The target is protein CTLA-2-alpha-like from Styela clava.

Target sequence: MSNKPKVEEWEKNWEAWKVKFDKKYDSAEEEERRHNIWLQNKAKIEEHNKLADAGESTYYQGVNQFADRAEDEPVCGCQHGGLK

Starting minibinder sequence: SMEEKTARELARDFGTQLNIIIRKFKEGRLSEEDVREDLAILVEYIASQIYISEEVERLLYLELLRRFRAAQ

The two are predicted to dock like this:
Amino acid sequence: MSNKPKVEEWEKNWEAWKVKFDKKYDSAEEEERRHNIWLQNKAKIEEHNKLADAGESTYYQGVNQFADRAEDEPVCGCQHGGLK
Amino acid sequence: SMEEKTARELARDFGTQLNIIIRKFKEGRLSEEDVREDLAILVEYIASQIYISEEVERLLYLELLRRFRAAQ
């Protein structure tokens, strides 16, 4: 069964995740804000995957390059390469 | 079908992003073409986090479009 994603080291560690996705932040304050969002998203992903393990969800989630974004933050407001 | 159920679950679970697109359109900040493009980007964003088949991706786009049209 290949539906459950394998968890890579960079999915579990903020510093490794930043290196994996070449994340750069404008200030220490912005990095702290993004780090807190990342932690919140990781916890939500882990909680969701427990529901999937229990058969209460039909899909699994993983930590990706956008894990430092708030739920209400627009995905991409620029259609021409705003994903850095 | 299970694929349709997954697509509906995803559209529900990512509804905050859809509502952002709807708000921008109602504010006159997006054309209908811009909306379709942003919905495609949203599907790609969702698919980057989740393994889903091409069929689920197609159904998700259609469900997001349906929800957008229903909000008008």
């Amino acid at each position: 069964m290949s539906n459950k994603p394998k968890v890579e080291e960079w999915e579990k560690n903020w510093e490794a995740w930043k290196v994996k996705f070449d994340k750069k932040y404008d200030s220490a304050e912005e990095e702290e804000r993004r780090h807190n969002i990342w932690l919140q998203n990781k916890a939500k992903i882990e909680e969701h995957n427990k529901l999937a393990d229990a058969g209460e969800s039909t899909y699994y989630q993983g930590v990706n390059q956008f894990a430092d974004r708030a739920e209400d933050e627009p995905v991409c407001g620029c259609q021409h390469g705003g994903l850095k | 079908s299970m694929e349709e159920k997954t697509a509906r679950e995803l559209a529900r679970d990512f509804g905050t992003q859809l509502n952002i697109i709807i708000r921008k359109f109602k504010e006159g900040r997006l054309s209908e073409e811009d909306v379709r493009e942003d919905l495609a980007i949203l599907v790609e964003y969702i698919a980057s986090q989740i393994y889903i088949s091409e069929e689920v991706e197609r159904l998700l786009y259609l469900e997001l479009l349906r929800r957008f049209r229903a909000a008008q």

All structures and binding outcomes here are computed predictions, with no experimental measurements behind them.

What does D13E, in the binder's first helix, do to the starting design?

Result: Predicted binding is weaker, so the starting design remains the parent sequence. Binder Asp13 hydrogen-bonds to target Tyr59, whereas the candidate cannot be placed reliably. Glutamate keeps the charge, so its extra length may be the difficulty.

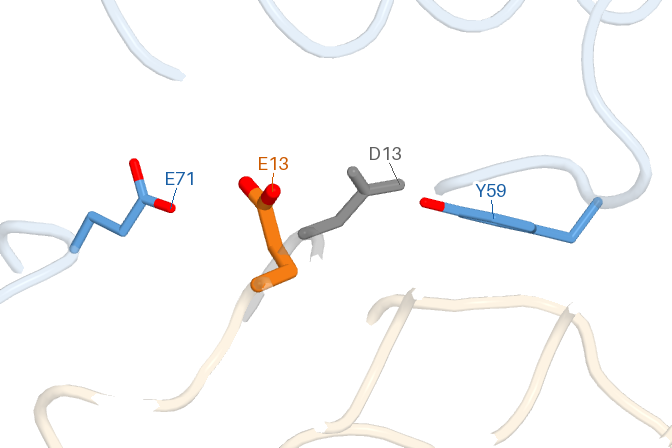
D13E near target Tyr59 and Glu71, with the old side chain gray, the new one orange and target residues blue. Dashes in these pictures mark polar contacts in a single prediction; the text counts only contacts that most of the models share.

How does T6A+E9K, also in the first helix, fare?

Result: Predicted affinity decreases. In the parent sequence, Thr6 and Glu9 both hydrogen-bond to target Thr58. Alanine lacks the hydroxyl and lysine cannot accept hydrogen bonds as glutamate does, but without a dependable model of the complex, neither substitution can be singled out.

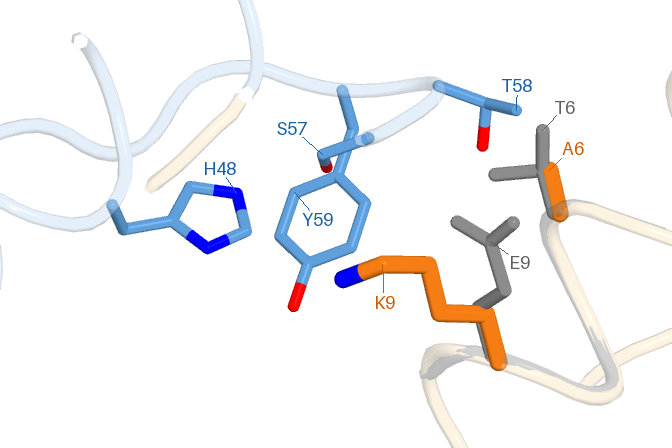
T6A+E9K overlaid on the earlier pose, near target Ser57, Thr58 and Tyr59.

What follows from E9V+L10F in the same helix?

Result: Predicted binding is much weaker, and the candidate's placement is uncertain. Valine cannot reproduce binder Glu9's hydrogen bonds to target Thr58, while phenylalanine adds bulk where Leu10 rests against target Tyr59. Either change, or both, could be responsible.

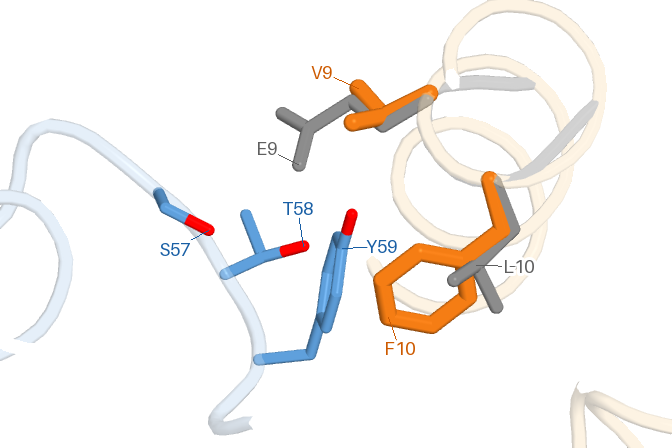
E9V+L10F overlaid on the earlier pose, beside target Ser57, Thr58 and Tyr59.

How does Q49I+R67K, spanning the second and third helices, compare?

Result: Predicted affinity falls, and no convincing bound arrangement emerges. Binder Gln49 pairs its backbone with target Gly62 and lies against target Asn64, while Arg67 has no consistent contact. Branched isoleucine might disturb that pairing, although its effect is not isolated.

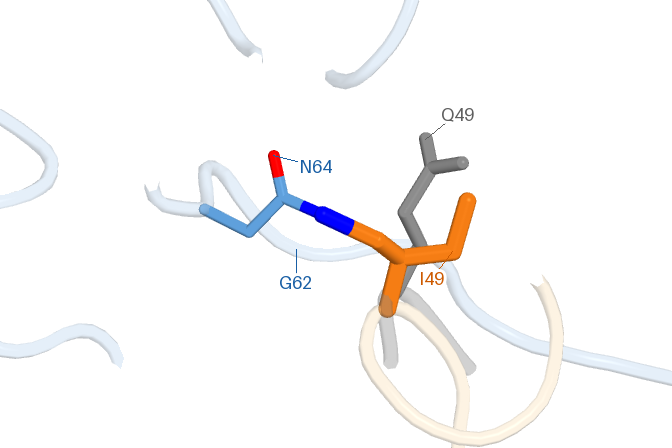
Q49I beside target Gly62 and Asn64.

What happens with K24N+S48H, in the first and second helices?

Result: Predicted binding is about the same, and the parent sequence stays. Binder position 24 merely grazes the target, at Gly77 before and Gln79 after. His48 trades serine's side-chain hydrogen bond to target Asn64 for a backbone one and leans on target Gln65 and Phe66.

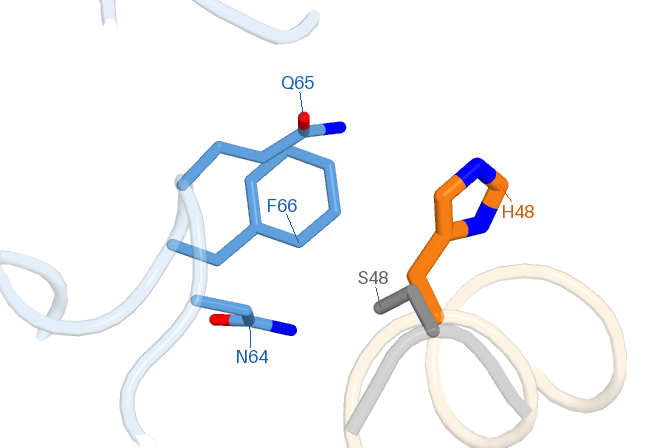
S48H with target Asn64, Gln65 and Phe66.

What is the effect of D34L in the second helix?

Result: Predicted affinity hardly moves, and the substitution is not kept. Binder Asp34 has no lasting contact, whereas leucine reaches target His80. One added contact near the target's chain end apparently counts for little.

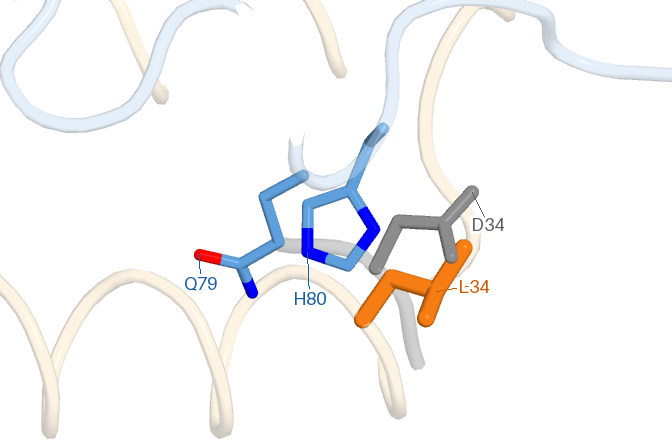
D34L near target Gln79 and His80.

How does the first-helix pair T6S+T16H perform?

Result: This candidate has weaker predicted binding and no trustworthy pose. Binder Thr16 hydrogen-bonds to target Glu71 and sits against Glu71 and Asp72, a fit that a histidine ring may spoil. Ser6 keeps a hydroxyl but loses a methyl group near target Tyr59, so the cause remains open.

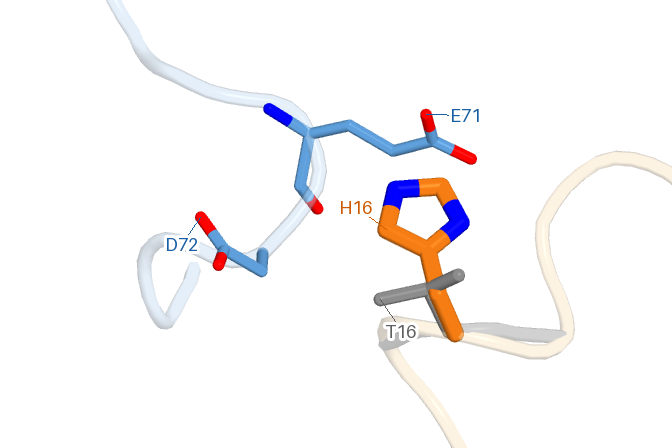
T16H overlaid on the earlier pose, by target Glu71 and Asp72.

What does I20G, further along the first helix, do?

Result: Predicted affinity decreases. Binder Ile20 rests against target Asp72, and the candidate has no well-defined placement. Glycine removes that packing surface and tends to loosen helices, either of which could explain the decline.

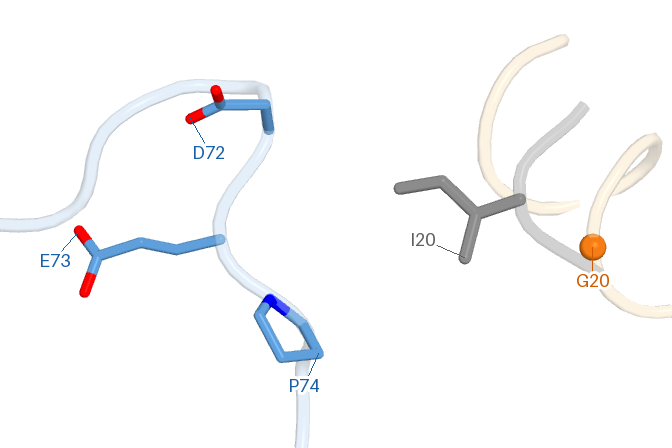
I20G beside target Asp72, Glu73 and Pro74.

What does the second-helix substitution S48H do alone?

Result: Predicted binding is essentially unchanged, so serine stays. Binder His48 again hydrogen-bonds through its backbone to target Asn64 and contacts target Phe66. The ring's packing may simply offset the loss of serine's hydroxyl.

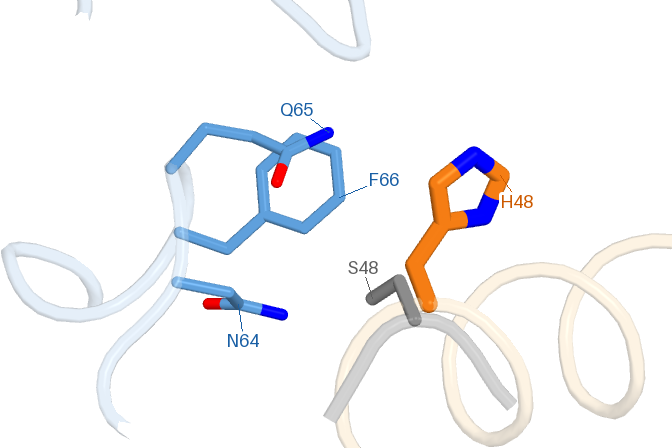
S48H alone, near target Asn64, Gln65 and Phe66.

How does L10A+F14W, a turn apart in the first helix, fare?

Result: Predicted binding is much stronger, and this candidate becomes the parent sequence. Binder Leu10 lies against target Tyr59, which Phe14 only brushes. After substitution the roles reverse, with Trp14 supplying the packing. Binder Tyr51 also gains contacts with target Pro5 and Tyr60, including a backbone-to-backbone hydrogen bond to Tyr60. Small alanine may make room for the broad indole ring, but the credit belongs to the pair.

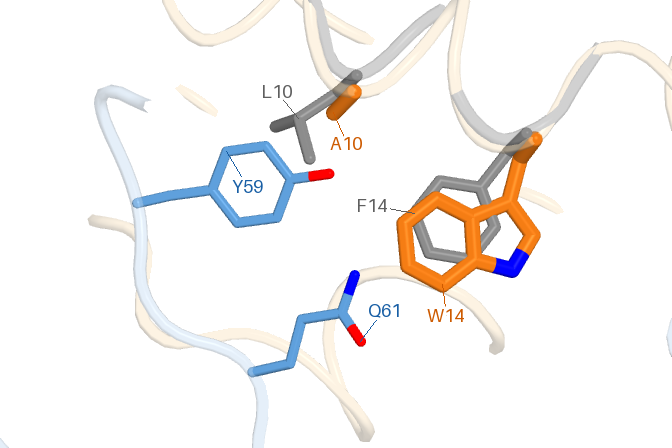
L10A+F14W beside target Tyr59 and Gln61.

What follows from I50A, in the loop after the second helix?

Result: Predicted affinity increases, and I50A joins the parent sequence. Binder Ile50 contacts target Tyr59 and Gln61, while alanine keeps only Tyr59. Binder Glu9 shifts its packing from target Thr58 to Ser57 and Tyr59, gaining a hydrogen bond to Ser57, and binder Gln49 loses its packing against target Asn64. A smaller side chain plausibly lets this target loop settle more comfortably.

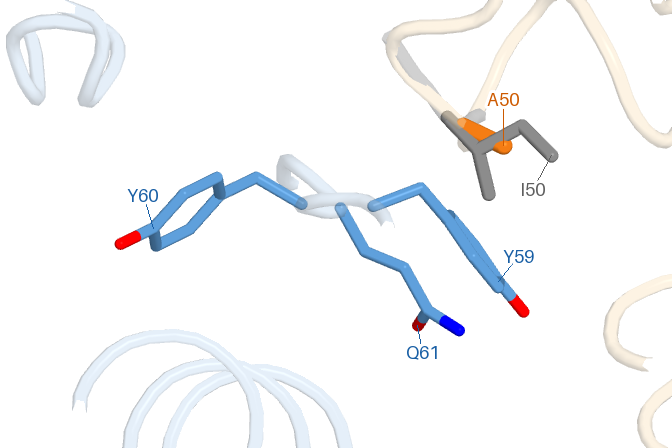
I50A with target Tyr59, Tyr60 and Gln61.

How does E37R+S48N, in the second helix, compare?

Result: Predicted affinity holds level, and neither substitution is adopted. Binder Glu37 only skims target His80, and arginine finds no regular partner. Asn48 loses serine's side-chain hydrogen bond to target Asn64 but keeps the backbone bond and the contact with target Phe66, suggesting that the hydroxyl is dispensable.

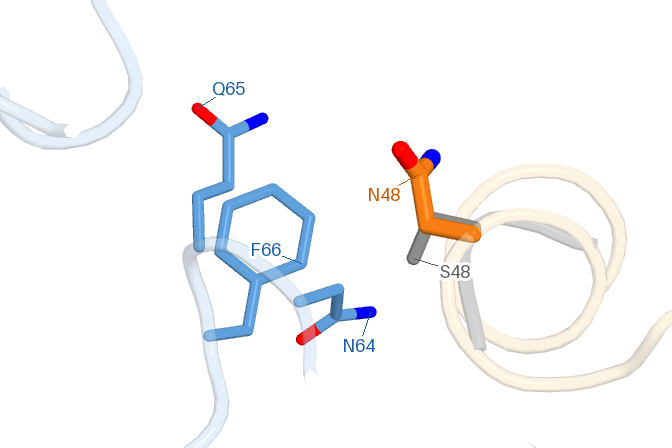
S48N near target Asn64, Gln65 and Phe66.

What is the effect of A50K in the binder's loop?

Result: Predicted affinity drops sharply, so alanine stays. Lys50 exchanges alanine's contact with target Tyr59 for a salt bridge to target Glu11. Binder Lys5, Trp14 and Ile41 lose their packing against target Thr58, Tyr59 and Leu83, respectively, while binder Leu30 picks up target His80. The long, charged side chain seems to displace the binder, at a cost the salt bridge cannot repay.

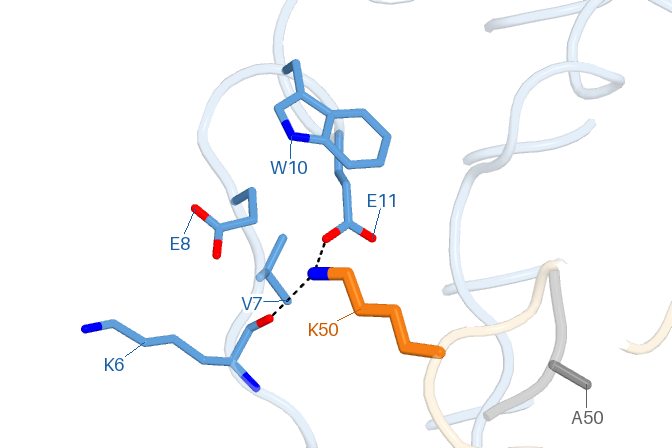
A50K with the old binder overlaid on the new pose, near target Glu8, Trp10 and Glu11.

What does the first-helix substitution T6A do alone?

Result: Predicted binding is little changed, and threonine is retained. Ala6 gives up the hydrogen bond to target Thr58 and most contact with Tyr59. Binder Met2 also leaves Thr58, while Glu37 gains target His80. This tolerance points toward E9K as the trouble in T6A+E9K, though the parent sequence has since changed.

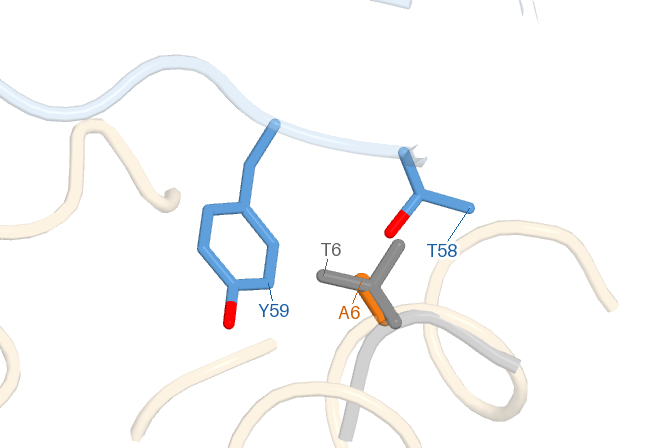
T6A beside target Thr58 and Tyr59.

How does D38Y, in the second helix, perform?

Result: Predicted affinity is comparable, and the parent sequence stands. Like Asp38, tyrosine lies against target Cys76, and it adds a hydrogen bond to that residue's backbone. Meanwhile, binder Glu9 loses target Ser57 and Tyr59 and resumes packing against Thr58, so gains and losses may cancel.

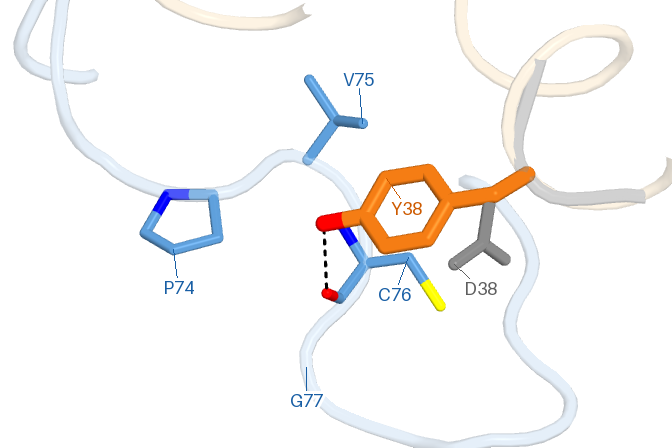
D38Y near target Val75, Cys76 and Gly77.

What happens with D38R at the same position?

Result: There is no clear change in predicted binding, and aspartate stays. Arg38 contacts target Leu83 in place of Cys76, while binder Ile41 loses Cys76 and binder Tyr45 loses Leu83. Charge here appears to matter little.

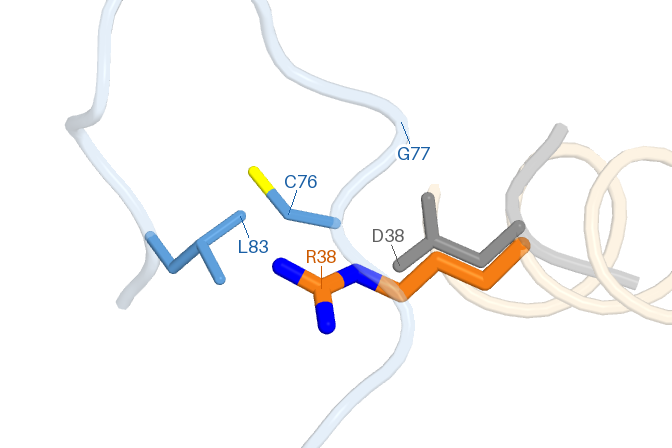
D38R with target Cys76, Gly77 and Leu83.

What follows from D13N in the first helix?

Result: Predicted affinity stays about level, and the substitution is not carried forward. Binder Asn13 loses aspartate's hydrogen bond to target Tyr59 and only brushes Tyr59 and Gln61. Neither the bond nor the charge seems essential in this parent sequence, consistent with length being the problem in D13E.

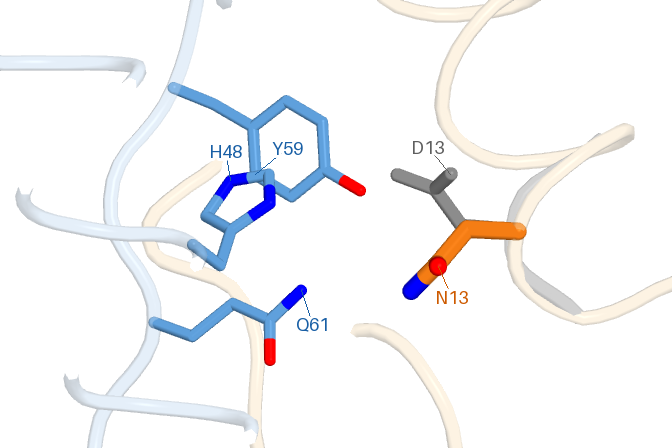
D13N near target His48, Tyr59 and Gln61.

How does L30I, in the loop between the first two helices, fare?

Result: Predicted binding is much the same, so leucine remains. Binder Leu30 scarcely reaches target Cys78, and isoleucine makes no persistent contact, so there is probably little to lose.

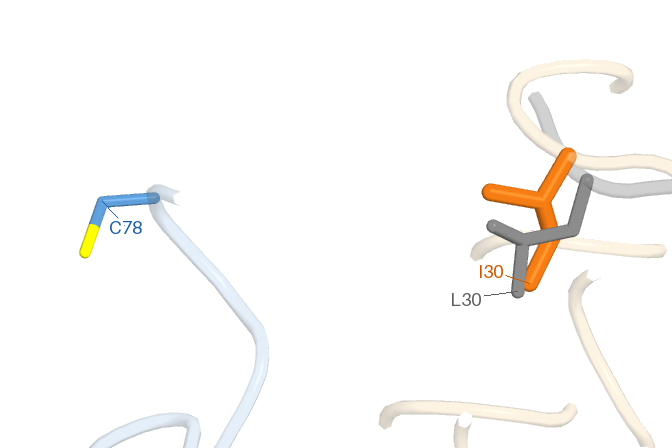
L30I near target Cys78.

The best design overall carries L10A+F14W+I50A, with much stronger predicted binding than the start. Its sequence is: SMEEKTAREAARDWGTQLNIIIRKFKEGRLSEEDVREDLAILVEYIASQAYISEEVERLLYLELLRRFRAAQ

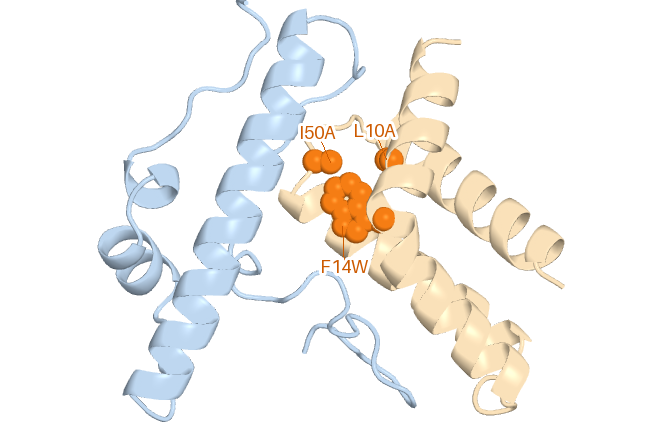
The final complex, with the target pale blue, the binder pale orange and the L10A+F14W+I50A side chains as orange spheres.

The predictions favor a binder that fits closely around target Tyr59 and its loop, with a large aromatic Trp14 paired with a small Ala10, and another alanine at position 50. Binder Glu9 offers a carboxylate to target Ser57 and Thr58, while the backbones of Gln49 and Tyr51 pair with target Gly62 and Tyr60.

Further along the modelled interface, polar binder Thr16 hydrogen-bonds to target Glu71, and Gln17 to the target backbone at Glu71, Glu73 and Val75. Hydrophobic and aromatic binder side chains supply the packing: Ile20 against target Asp72 and Pro74, Ile41 against Cys76 and Leu83, and Tyr45 against Phe66, Val75 and Leu83. The case for binder Gln17, Ile41, Tyr45 and Tyr51 rests on contacts alone, since none is substituted.

The predictions disfavor lysine at binder position 50, glycine at 20 and glutamate at 13. Replacing Glu9, Thr16 or Gln49 also looks risky, though that evidence comes from paired substitutions. Binder positions 30, 34, 38 and 48 tolerate the alternatives tried, but new contacts at these sites bring no clear increase in predicted affinity.